How do you grip a surface where arginines and other polar side chains sit among aromatic rings and exposed backbone? Charges need partners, rings need cover, and backbone groups need hydrogen bonds at the right angle. That is the problem an antibody Fv faces on this DUF1883 domain-containing protein from Enterobacterales. Every structure and verdict here comes from computer prediction, with nothing measured at the bench.

The target: MTFIHSRMHLTADSIISVHSTHESNILLLDDENYSAYRCRDQFIYHGGFYRNFPAKISIPYTGNWNIILALPSEHITKIRHSINIIPA

The starting Fv: VH: EVQLLQSGAELVRPGALVKLSCKASGFSITDHIMHWVKQRPEQGLEWFGWINTRSGLTIYDPKFQGKASITADTSSNTAYLQLSSLTSEDTAVYYCAGPESGNSGLVYWGQGTSVTVSS VL: DVLMTQTPLSLPVSLGDQASISCRSSQSLLDSFGDHMLEWYLQKPGQSPKLLIYKNSNRASGVPDRFSGSGSGTDFTLKISRVEAEDLGVYYCFQYLGFQETFGGGTKLEIK

This is the structural model for those sequences.
């Protein structure tokens, strides 16, 4: 598995805490911006490339959020991950 | 008509830095995500990364993370790819590409810029 | 990255033949909206790539209807019903589901 997509309802100022055994791109975007990416339009996201974990991203406002974890493609290495929510 | 015009061929030394350009005409680079694609001699296409030109945020294939900096200058309608610490593995043609609204595919492609890294 | 495996590496044909190119992904390319985030490109010798198919089954503007894309999940096929000389070149499948995008290794369509 080379990427994870989790969609969940989150409240403002909650924190997403992401662990990964490998450096990864971690993106957080609402439904509107996720749809814009699918059309290759401009969009807003939070996060980016992380080498150290846990990676923490604050939720800007209450709503439905898409969490994308893009993992390395190499299948010879076991890759473990977790996504935890720290309440506001 | 839409056109992506890329800068000319580069011959550079190992360890050097080069900055490639991709100038758009017929549309604004602020409308879409701009992409860069690498093709080594006699090899296939490799996606390099994209830039969101409004926010300046970029995503790279992890194997190129730290090798490059993708930027954009909206006033000149130009995207850039800067490559650093060059090695023979960086010898390639580099394409810029962008979508057409509504199709979501990469409809527009530059002509490619050849970079040769030689000692 | 999602691994994209194309077969065959080389596909020799006679003009007028049907051609079939396979692409397999290491994970499903179906997004949460029900679309397969898969594209097909053709690169003719000395040219930049050209989009043929987007979202697995939709032909890009100006692409002849002899090109069709099919498949689902992890297995995809590009079919050319009657190969013409202008169709020769290298075909690439491409995925963009996880914000990190990947080309397949390419399939060279060439004359026997």
């Amino acid at each position: 598995m080379t990427f994870i997509h989790s969609r969940m309802h989150l409240t403002a100022d909650s924190i997403i805490s992401v662990h990964s055994t490998h450096e990864s791109n971690i993106l957080l975007l609402d439904d509107e911006n996720y749809s814009a990416y699918r059309c290759r339009d401009q969009f807003i996201y939070h996060g980016g490339f992380y080498r150290n974990f846990p990676a923490k991203i604050s939720i800007p406002y209450t709503g439905n959020w898409n969490i994308i974890l893009a993992l390395p493609s190499e299948h010879i290495t076991k890759i473990r991950h977790s996504i935890n929510i720290i309440p506001a | 008509e839409v056109q992506l015009l890329q800068s000319g061929a580069e011959l550079v030394r190992p360890g050097a830095l080069v900055k490639l350009s991709c100038k758009a005409s017929g549309f604004s680079i602020t409308d879409h995500i701009m992409h860069w694609v690498k093709q080594r001699p006699e090899q296939g296409l490799e996606w390099f990364g994209w830039i969101n030109t409004r926010s300046g945020l970029t995503i790279y294939d992890p194997k190129f993370q730290g090798k490059a900096s993708i930027t954009a200058d909206t006033s000149s309608n130009t995207a850039y790819l800067q490559l650093s610490s060059l090695t023979s593995e960086d010898t390639a043609v580099y394409y810029c590409a962008g979508p057409e609204s509504g199709n979501s595919g990469l409809v527009y492609w530059g002509q490619g810029t050849s970079v040769t890294v030689s000692s | 990255d999602v691994l994209m495996t194309q077969t065959p590496l080389s596909l020799p044909v006679s003009l007028g033949d049907q051609a079939s190119i396979s692409c397999r992904s290491s994970q499903s390319l179906l997004d949460s909206f029900g679309d397969h985030m898969l594209e097909w490109y053709l690169q003719k010798p000395g040219q930049s790539p050209k989009l043929l198919i987007y979202k697995n089954s939709n032909r890009a503007s100006g692409v002849p209807d002899r090109f069709s894309g099919s498949g689902s999940g992890t297995d995809f096929t590009l079919k050319i019903s009657r190969v013409e000389a202008e169709d020769l070149g290298v075909y690439y499948c491409f995925q963009y589901l996880g914000f990190q995008e990947t080309f397949g290794g390419g399939t060279k369509l060439e004359i026997k």

Numbering runs sequentially along each chain. Binder residues carry a VH or VL tag, and untagged residues belong to the target. At the start, VH lines the loop from Arg40 to Tyr45, while VL surrounds Arg38 and reaches a hydrophobic patch around Phe3, Leu27 and Tyr37. Each round makes paired swaps in the running best, and they carry forward only if the pair improves on it.

Do VH asparagine 52 to arginine and VH proline 99 to alanine improve affinity? No, predicted affinity drops. In CDR-H2, the arginine keeps the asparagine's hydrogen bond to the Phe43 backbone and adds contacts with Gln42 and Tyr45. The CDR-H3 alanine still meets Arg40. The new contacts don't explain the drop, though losing proline's rigidity may matter.

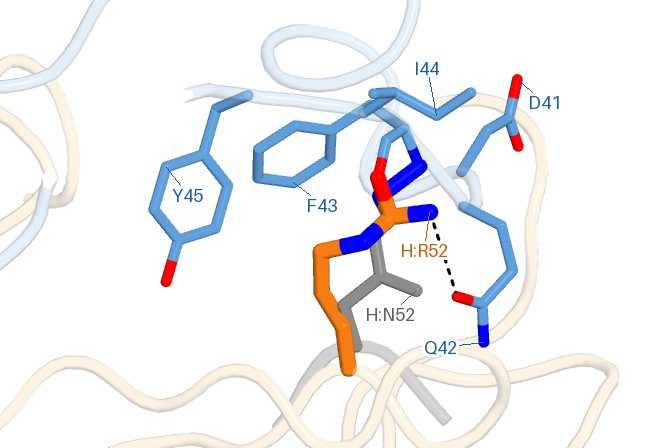
VH asparagine 52 to arginine beside Gln42, Phe43 and Tyr45, with the old side chain gray, the new one orange and the target's residues blue. In every panel, a dashed line is a polar contact in that particular model; some don't hold up in repeat predictions, and the text doesn't count them.

Is VH leucine 57 to tryptophan, with VL glutamine 100 to tryptophan, an upgrade or a downgrade? A large predicted downgrade. VH Trp57 lies against Tyr45, as the leucine did. In CDR-L3, VL Trp100 spreads across Met1, Phe3 and Leu27 but gives up a hydrogen bond to Asn25. Nearby VH contacts with Tyr45 and Leu27 vanish, suggesting that the big rings crowd their neighbors.

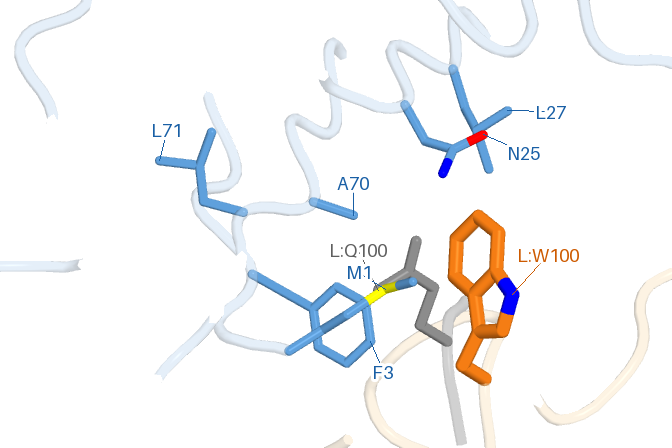
VL glutamine 100 to tryptophan among Met1, Phe3, Asn25, Leu27 and Ala70.

Do VL aspartate 35 to tyrosine and VL tyrosine 96 to threonine give better affinity than the running best has? No, the model gives poorer affinity. The CDR-L1 aspartate had a salt bridge with Arg38, and its replacement finds no lasting partner. VL Thr96 only grazes Arg40, which the tyrosine ring covered. Both arginines lose something, a plausible source of the decline.

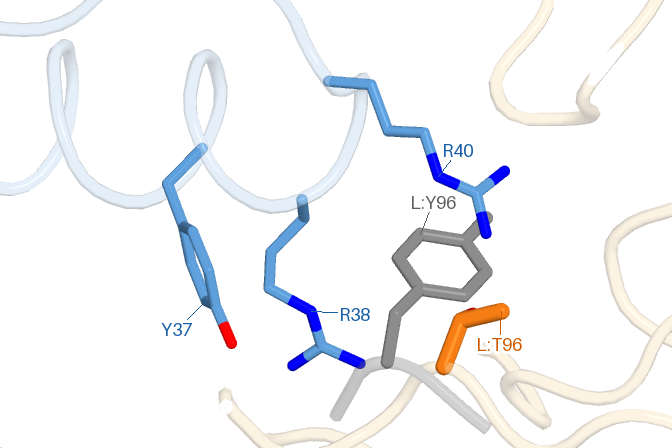
VL tyrosine 96 to threonine near Tyr37, Arg38 and Arg40.

Does VH isoleucine 33 to leucine, with VH serine 104 to glycine, show enhanced affinity? Yes, predicted affinity is enhanced, and this pair becomes the running best. Both positions keep their backbone hydrogen bonds to Arg40. In CDR-H1, the leucine trades contacts with Asp41 and Gln42 for Tyr37 and Arg40 while staying against Phe43. Moving the side chain's branch outward may ease the fit, as may glycine's flexibility in CDR-H3.

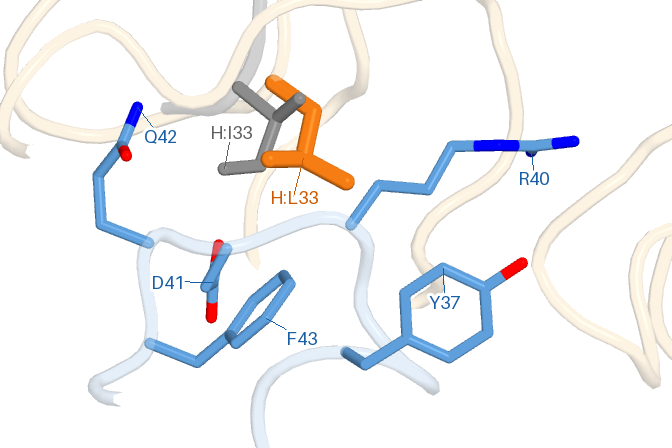
VH isoleucine 33 to leucine beside Tyr37, Arg40 and Phe43.

Will VH leucine 57 to threonine and VL phenylalanine 99 to valine improve affinity? No, computed affinity drops sharply. VH Thr57 gains a hydrogen bond to Tyr45 but lets go of Phe43. The CDR-L3 phenylalanine nestled among Leu27, Leu29, Tyr34, Tyr37, Phe43 and Ile68, whereas valine reaches only Asn25, Ile68 and Ala70. These shorter side chains probably leave too much hydrophobic surface uncovered.

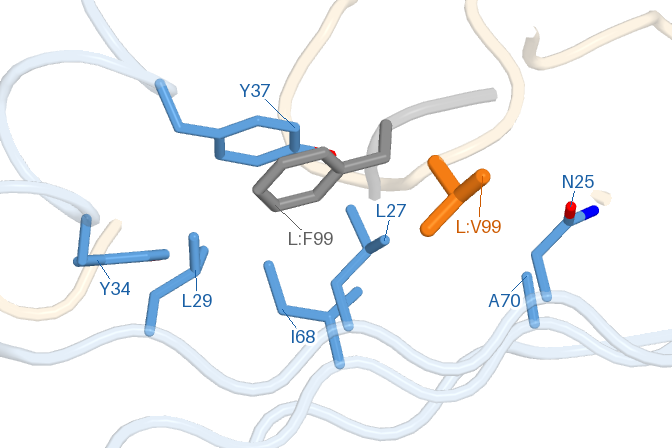
VL phenylalanine 99 to valine near Leu27, Tyr34, Tyr37, Ile68 and Ala70.

Are VL methionine 37 to aspartate and VL glutamine 100 to isoleucine an upgrade or a downgrade? A steep downgrade in the model. The CDR-L1 aspartate replaces methionine's nonpolar contact with Arg38 by a salt bridge. However, VL Asp31 and VL Asp35 are already close by, so another acid may bring repulsion. VL Ile100 stays against Ala70 but cannot make the glutamine's hydrogen bond to the Leu71 backbone.

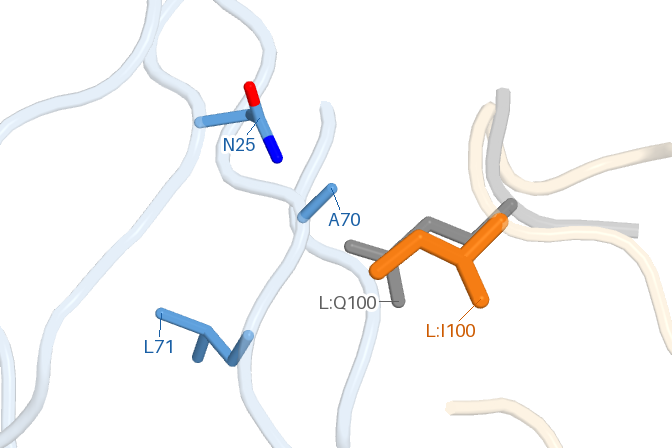
VL glutamine 100 to isoleucine near Asn25, Ala70 and Leu71.

Do VL leucine 97 to tyrosine and VL phenylalanine 99 to leucine give better affinity? Yes, better predicted affinity, so both join the running best. VL Tyr97 keeps the contact with Phe3, now ring against ring. VL Leu99 holds on to Leu27 and Tyr37 and shifts toward Phe3, Asn25 and Ala70. Leucine may keep enough reach for this patch where valine did not, though either swap could drive the gain.

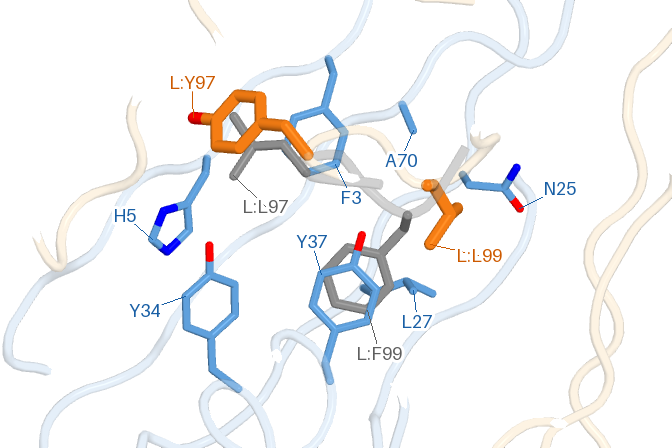
VL leucine 97 to tyrosine and VL phenylalanine 99 to leucine beside Phe3, Asn25, Leu27, Tyr37 and Ala70.

Is affinity enhanced by VH leucine 33 to phenylalanine and VH asparagine 52 to serine? No, it is predicted to be diminished. The phenylalanine touches Asp41 and Phe43 but loses the backbone hydrogen bond to Arg40. The serine bonds to Gln42 instead of the Phe43 backbone. Both swaps give up a hold on the main chain of this loop, which may be the cost.

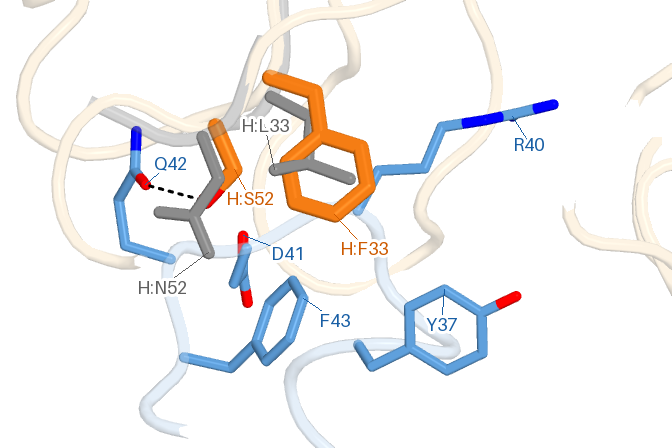
VH leucine 33 to phenylalanine and VH asparagine 52 to serine along Arg40, Asp41, Gln42 and Phe43.

Can VL aspartate 35 to glycine and VL tyrosine 97 to leucine improve affinity? No, predicted affinity falls a long way. The swaps remove an acid that paired with Arg38 and a ring that rested against Phe3. The model cannot place this variant on the target with confidence, so there are no new contacts to interpret.

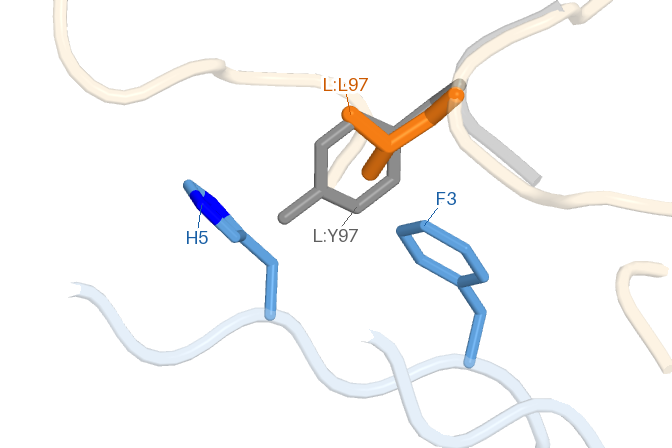
VL tyrosine 97 to leucine near Phe3 and His5, with the variant laid onto the earlier design's pose.

Is VH serine 55 to alanine, with VL glutamine 100 to isoleucine, an upgrade or a downgrade? A predicted downgrade. The CDR-H2 alanine touches Tyr45 just as the serine did. By now the glutamine only brushes Asn25, Ala70, Leu71 and Pro72, and isoleucine makes no consistent contact. Both swaps remove polar groups, but such small contact changes explain little.

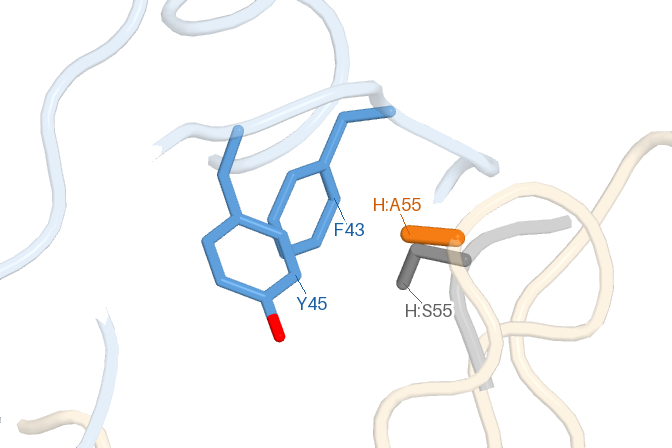
VH serine 55 to alanine beside Phe43 and Tyr45.

Do VH leucine 33 to tyrosine and VL tyrosine 96 to phenylalanine beat the running best? No, modelled affinity is much poorer. VL Phe96 still covers Arg40 without its hydroxyl. VH Tyr33, like phenylalanine before it, loses the backbone bond to Arg40, and neighboring CDR-H1 bonds to Asp41 and Gln42 go too. A ring here seems too bulky to let the two backbones meet.

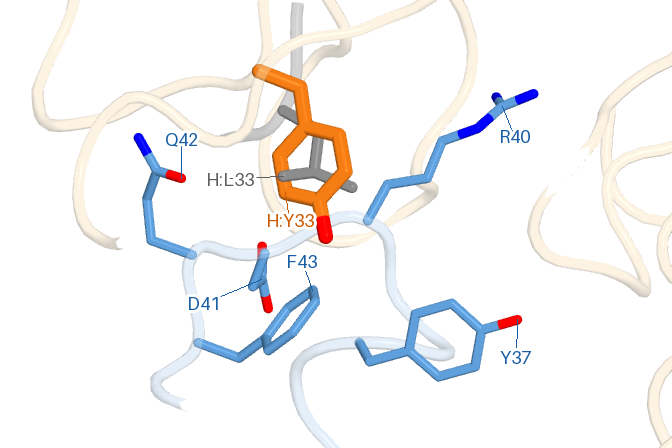
VH leucine 33 to tyrosine beside Arg40, Asp41, Gln42 and Phe43.

Does VL glutamine 27 to leucine, with VL tyrosine 97 to valine, show enhanced affinity? No, computed affinity is diminished. The CDR-L1 glutamine hydrogen-bonded to the backbone of Thr2 and Phe3, which a leucine side chain cannot do. VL Val97 leaves Phe3 and only skims Tyr37. Together they appear to loosen the hold on the target's N-terminus.

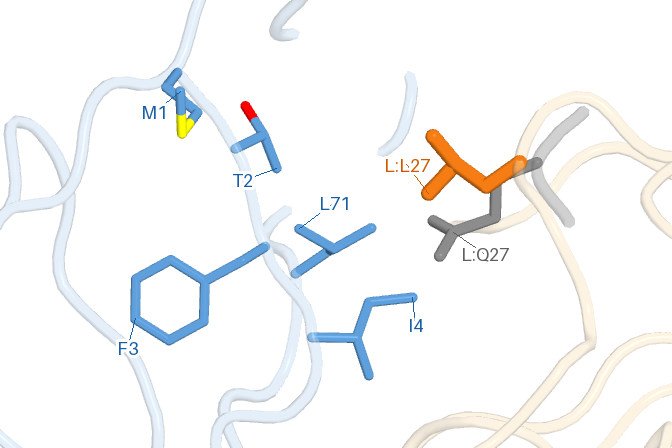
VL glutamine 27 to leucine near Met1, Thr2 and Phe3.

Do VH leucine 57 to methionine and VH proline 99 to arginine improve affinity? No, predicted affinity drops steeply. The methionine keeps Phe43 and Tyr45 and adds Leu27. The arginine still touches Arg40 but brings a like charge to it. The Fv settles into a different position, and CDR-H1 loses hydrogen bonds to Arg40, Asp41 and Gln42. Repulsion or a loosened CDR-H3 could be responsible.

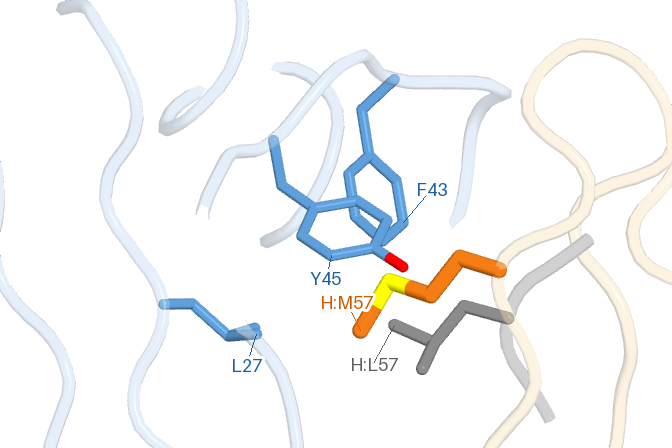
VH leucine 57 to methionine beside Leu27, Phe43 and Tyr45.

Upgrade or downgrade for VH threonine 30 to serine and VL glycine 98 to asparagine? A downgrade, by prediction. The CDR-H1 serine, like the threonine, hardly reaches Gln42. The asparagine presses against Phe3 where glycine only skirted it, while VL Gln27 loses its bond to the Thr2 backbone. A side chain here may disturb the fit of CDR-L3.

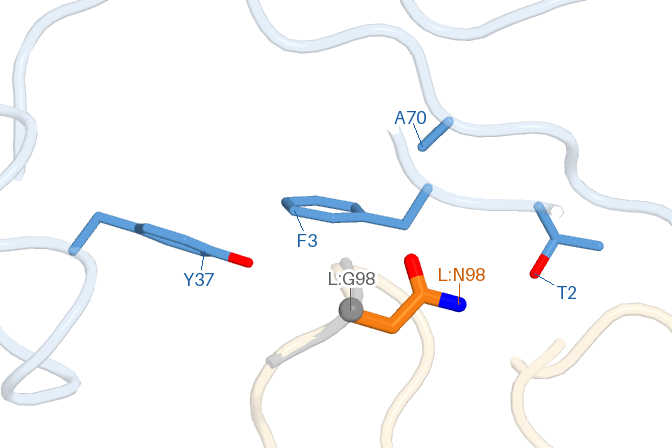
VL glycine 98 to asparagine near Thr2, Phe3 and Tyr37.

Do VH aspartate 31 to lysine and VL methionine 37 to tyrosine give better affinity? Yes, better computed affinity, and the pair becomes the running best. VH Lys31 keeps the backbone hydrogen bond to Gln42 despite the charge reversal. VL Tyr37 takes over the contact with Arg38, offering a ring that can suit arginine's flat, charged end. VL Asp31 and VL Asp35 lose their salt bridges to Arg38, while VL Asp31 bonds to Tyr34 and the backbone of VL Tyr96 bonds to Arg38. Those salt bridges seem replaceable in this setting.

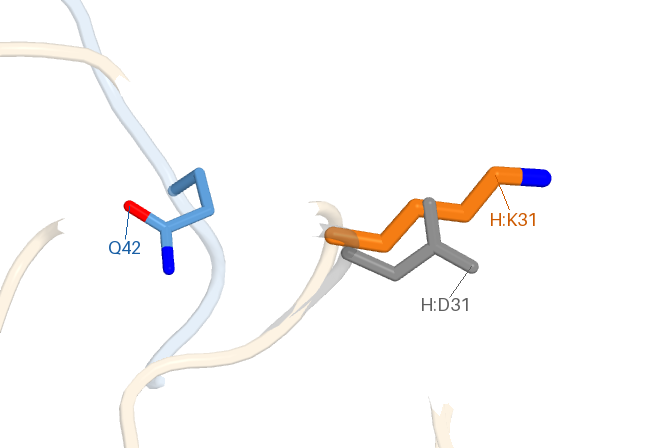
VH aspartate 31 to lysine beside Gln42.

Is affinity enhanced by VH asparagine 52 to valine and VL glutamine 27 to tyrosine? No, it is greatly diminished in the prediction. The valine touches Phe43 but cannot hydrogen-bond to its backbone. The tyrosine keeps a bond to the Phe3 backbone while losing Thr2 and Met1. Each swap removes an amide that seems well matched to exposed main chain.

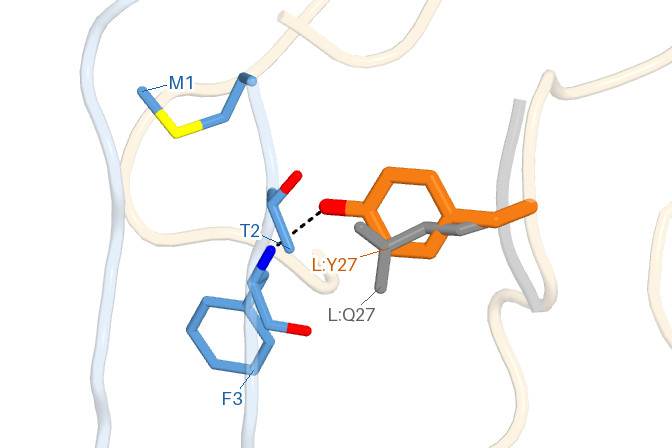
VL glutamine 27 to tyrosine near Met1, Thr2 and Phe3.

Would VH tryptophan 50 to methionine and VL tyrosine 97 to serine improve affinity? No, predicted affinity drops heavily. The CDR-H2 tryptophan leaned on Phe43, and methionine keeps no reliable contact. VL Ser97 retains a backbone bond to Arg38 but loses the ring's contacts with Phe3 and Arg38. Uncovering aromatic surface at both sites is a likely cause.

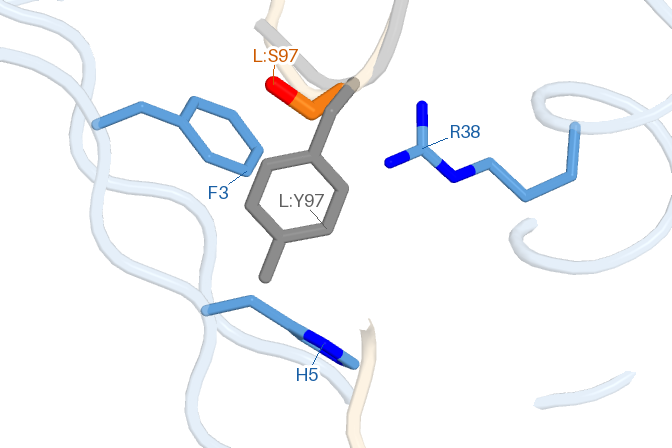
VL tyrosine 97 to serine near Phe3, His5 and Arg38.

The overall best carries VH Lys31, VH Leu33 and VH Gly104, with VL Tyr37, VL Tyr97 and VL Leu99. It is predicted to bind far better than the starting Fv, with a confidently modelled interface.

Its sequence: VH: EVQLLQSGAELVRPGALVKLSCKASGFSITKHLMHWVKQRPEQGLEWFGWINTRSGLTIYDPKFQGKASITADTSSNTAYLQLSSLTSEDTAVYYCAGPESGNGGLVYWGQGTSVTVSS VL: DVLMTQTPLSLPVSLGDQASISCRSSQSLLDSFGDHYLEWYLQKPGQSPKLLIYKNSNRASGVPDRFSGSGSGTDFTLKISRVEAEDLGVYYCFQYYGLQETFGGGTKLEIK

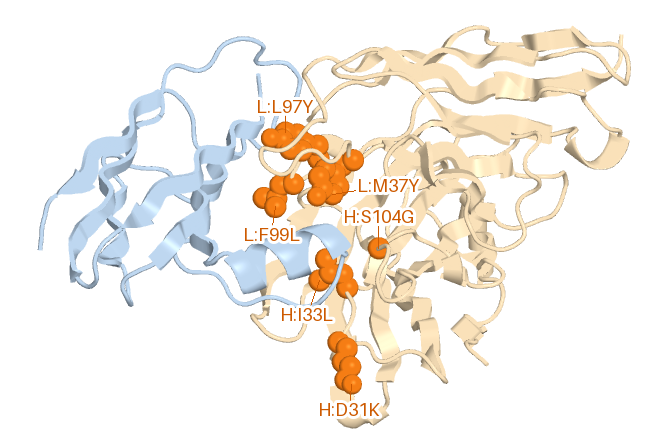
The whole final complex, with the target pale blue, the binder pale orange and the side chains that differ from the start as orange spheres.

So what does this target want? Because swaps come in pairs, each preference is an inference. Along the loop from Arg40 to Tyr45, the predictions favor close hydrogen bonding to the backbone, with leucine at VH 33 and asparagine at VH 52. VH Trp50 and VH Leu57 cover Phe43, and the leucine also covers Tyr45. Arg40 sits against VH Pro99 and VL Tyr96, bonds to the backbone of VH Gly104, and forms salt bridges with VL Glu39 and VL Glu101.

At Arg38, the predictions favor tyrosines at VL 37 and VL 97, the latter also meeting Phe3. The hydrophobic patch suits leucine at VL 99, and the N-terminal backbone suits glutamine at VL 27. Designs also fare better when they keep VL Asp35, VL Gly98 and VL Gln100.

The predictions disfavor rings at VH 33, positive charge at VH 99, another acid beside Arg38, smaller side chains at VL 97, valine at VL 99, and hydrophobic replacements for the amides that hold the target's backbone. Extra contacts alone are a poor guide on this surface, especially when they displace a backbone hydrogen bond.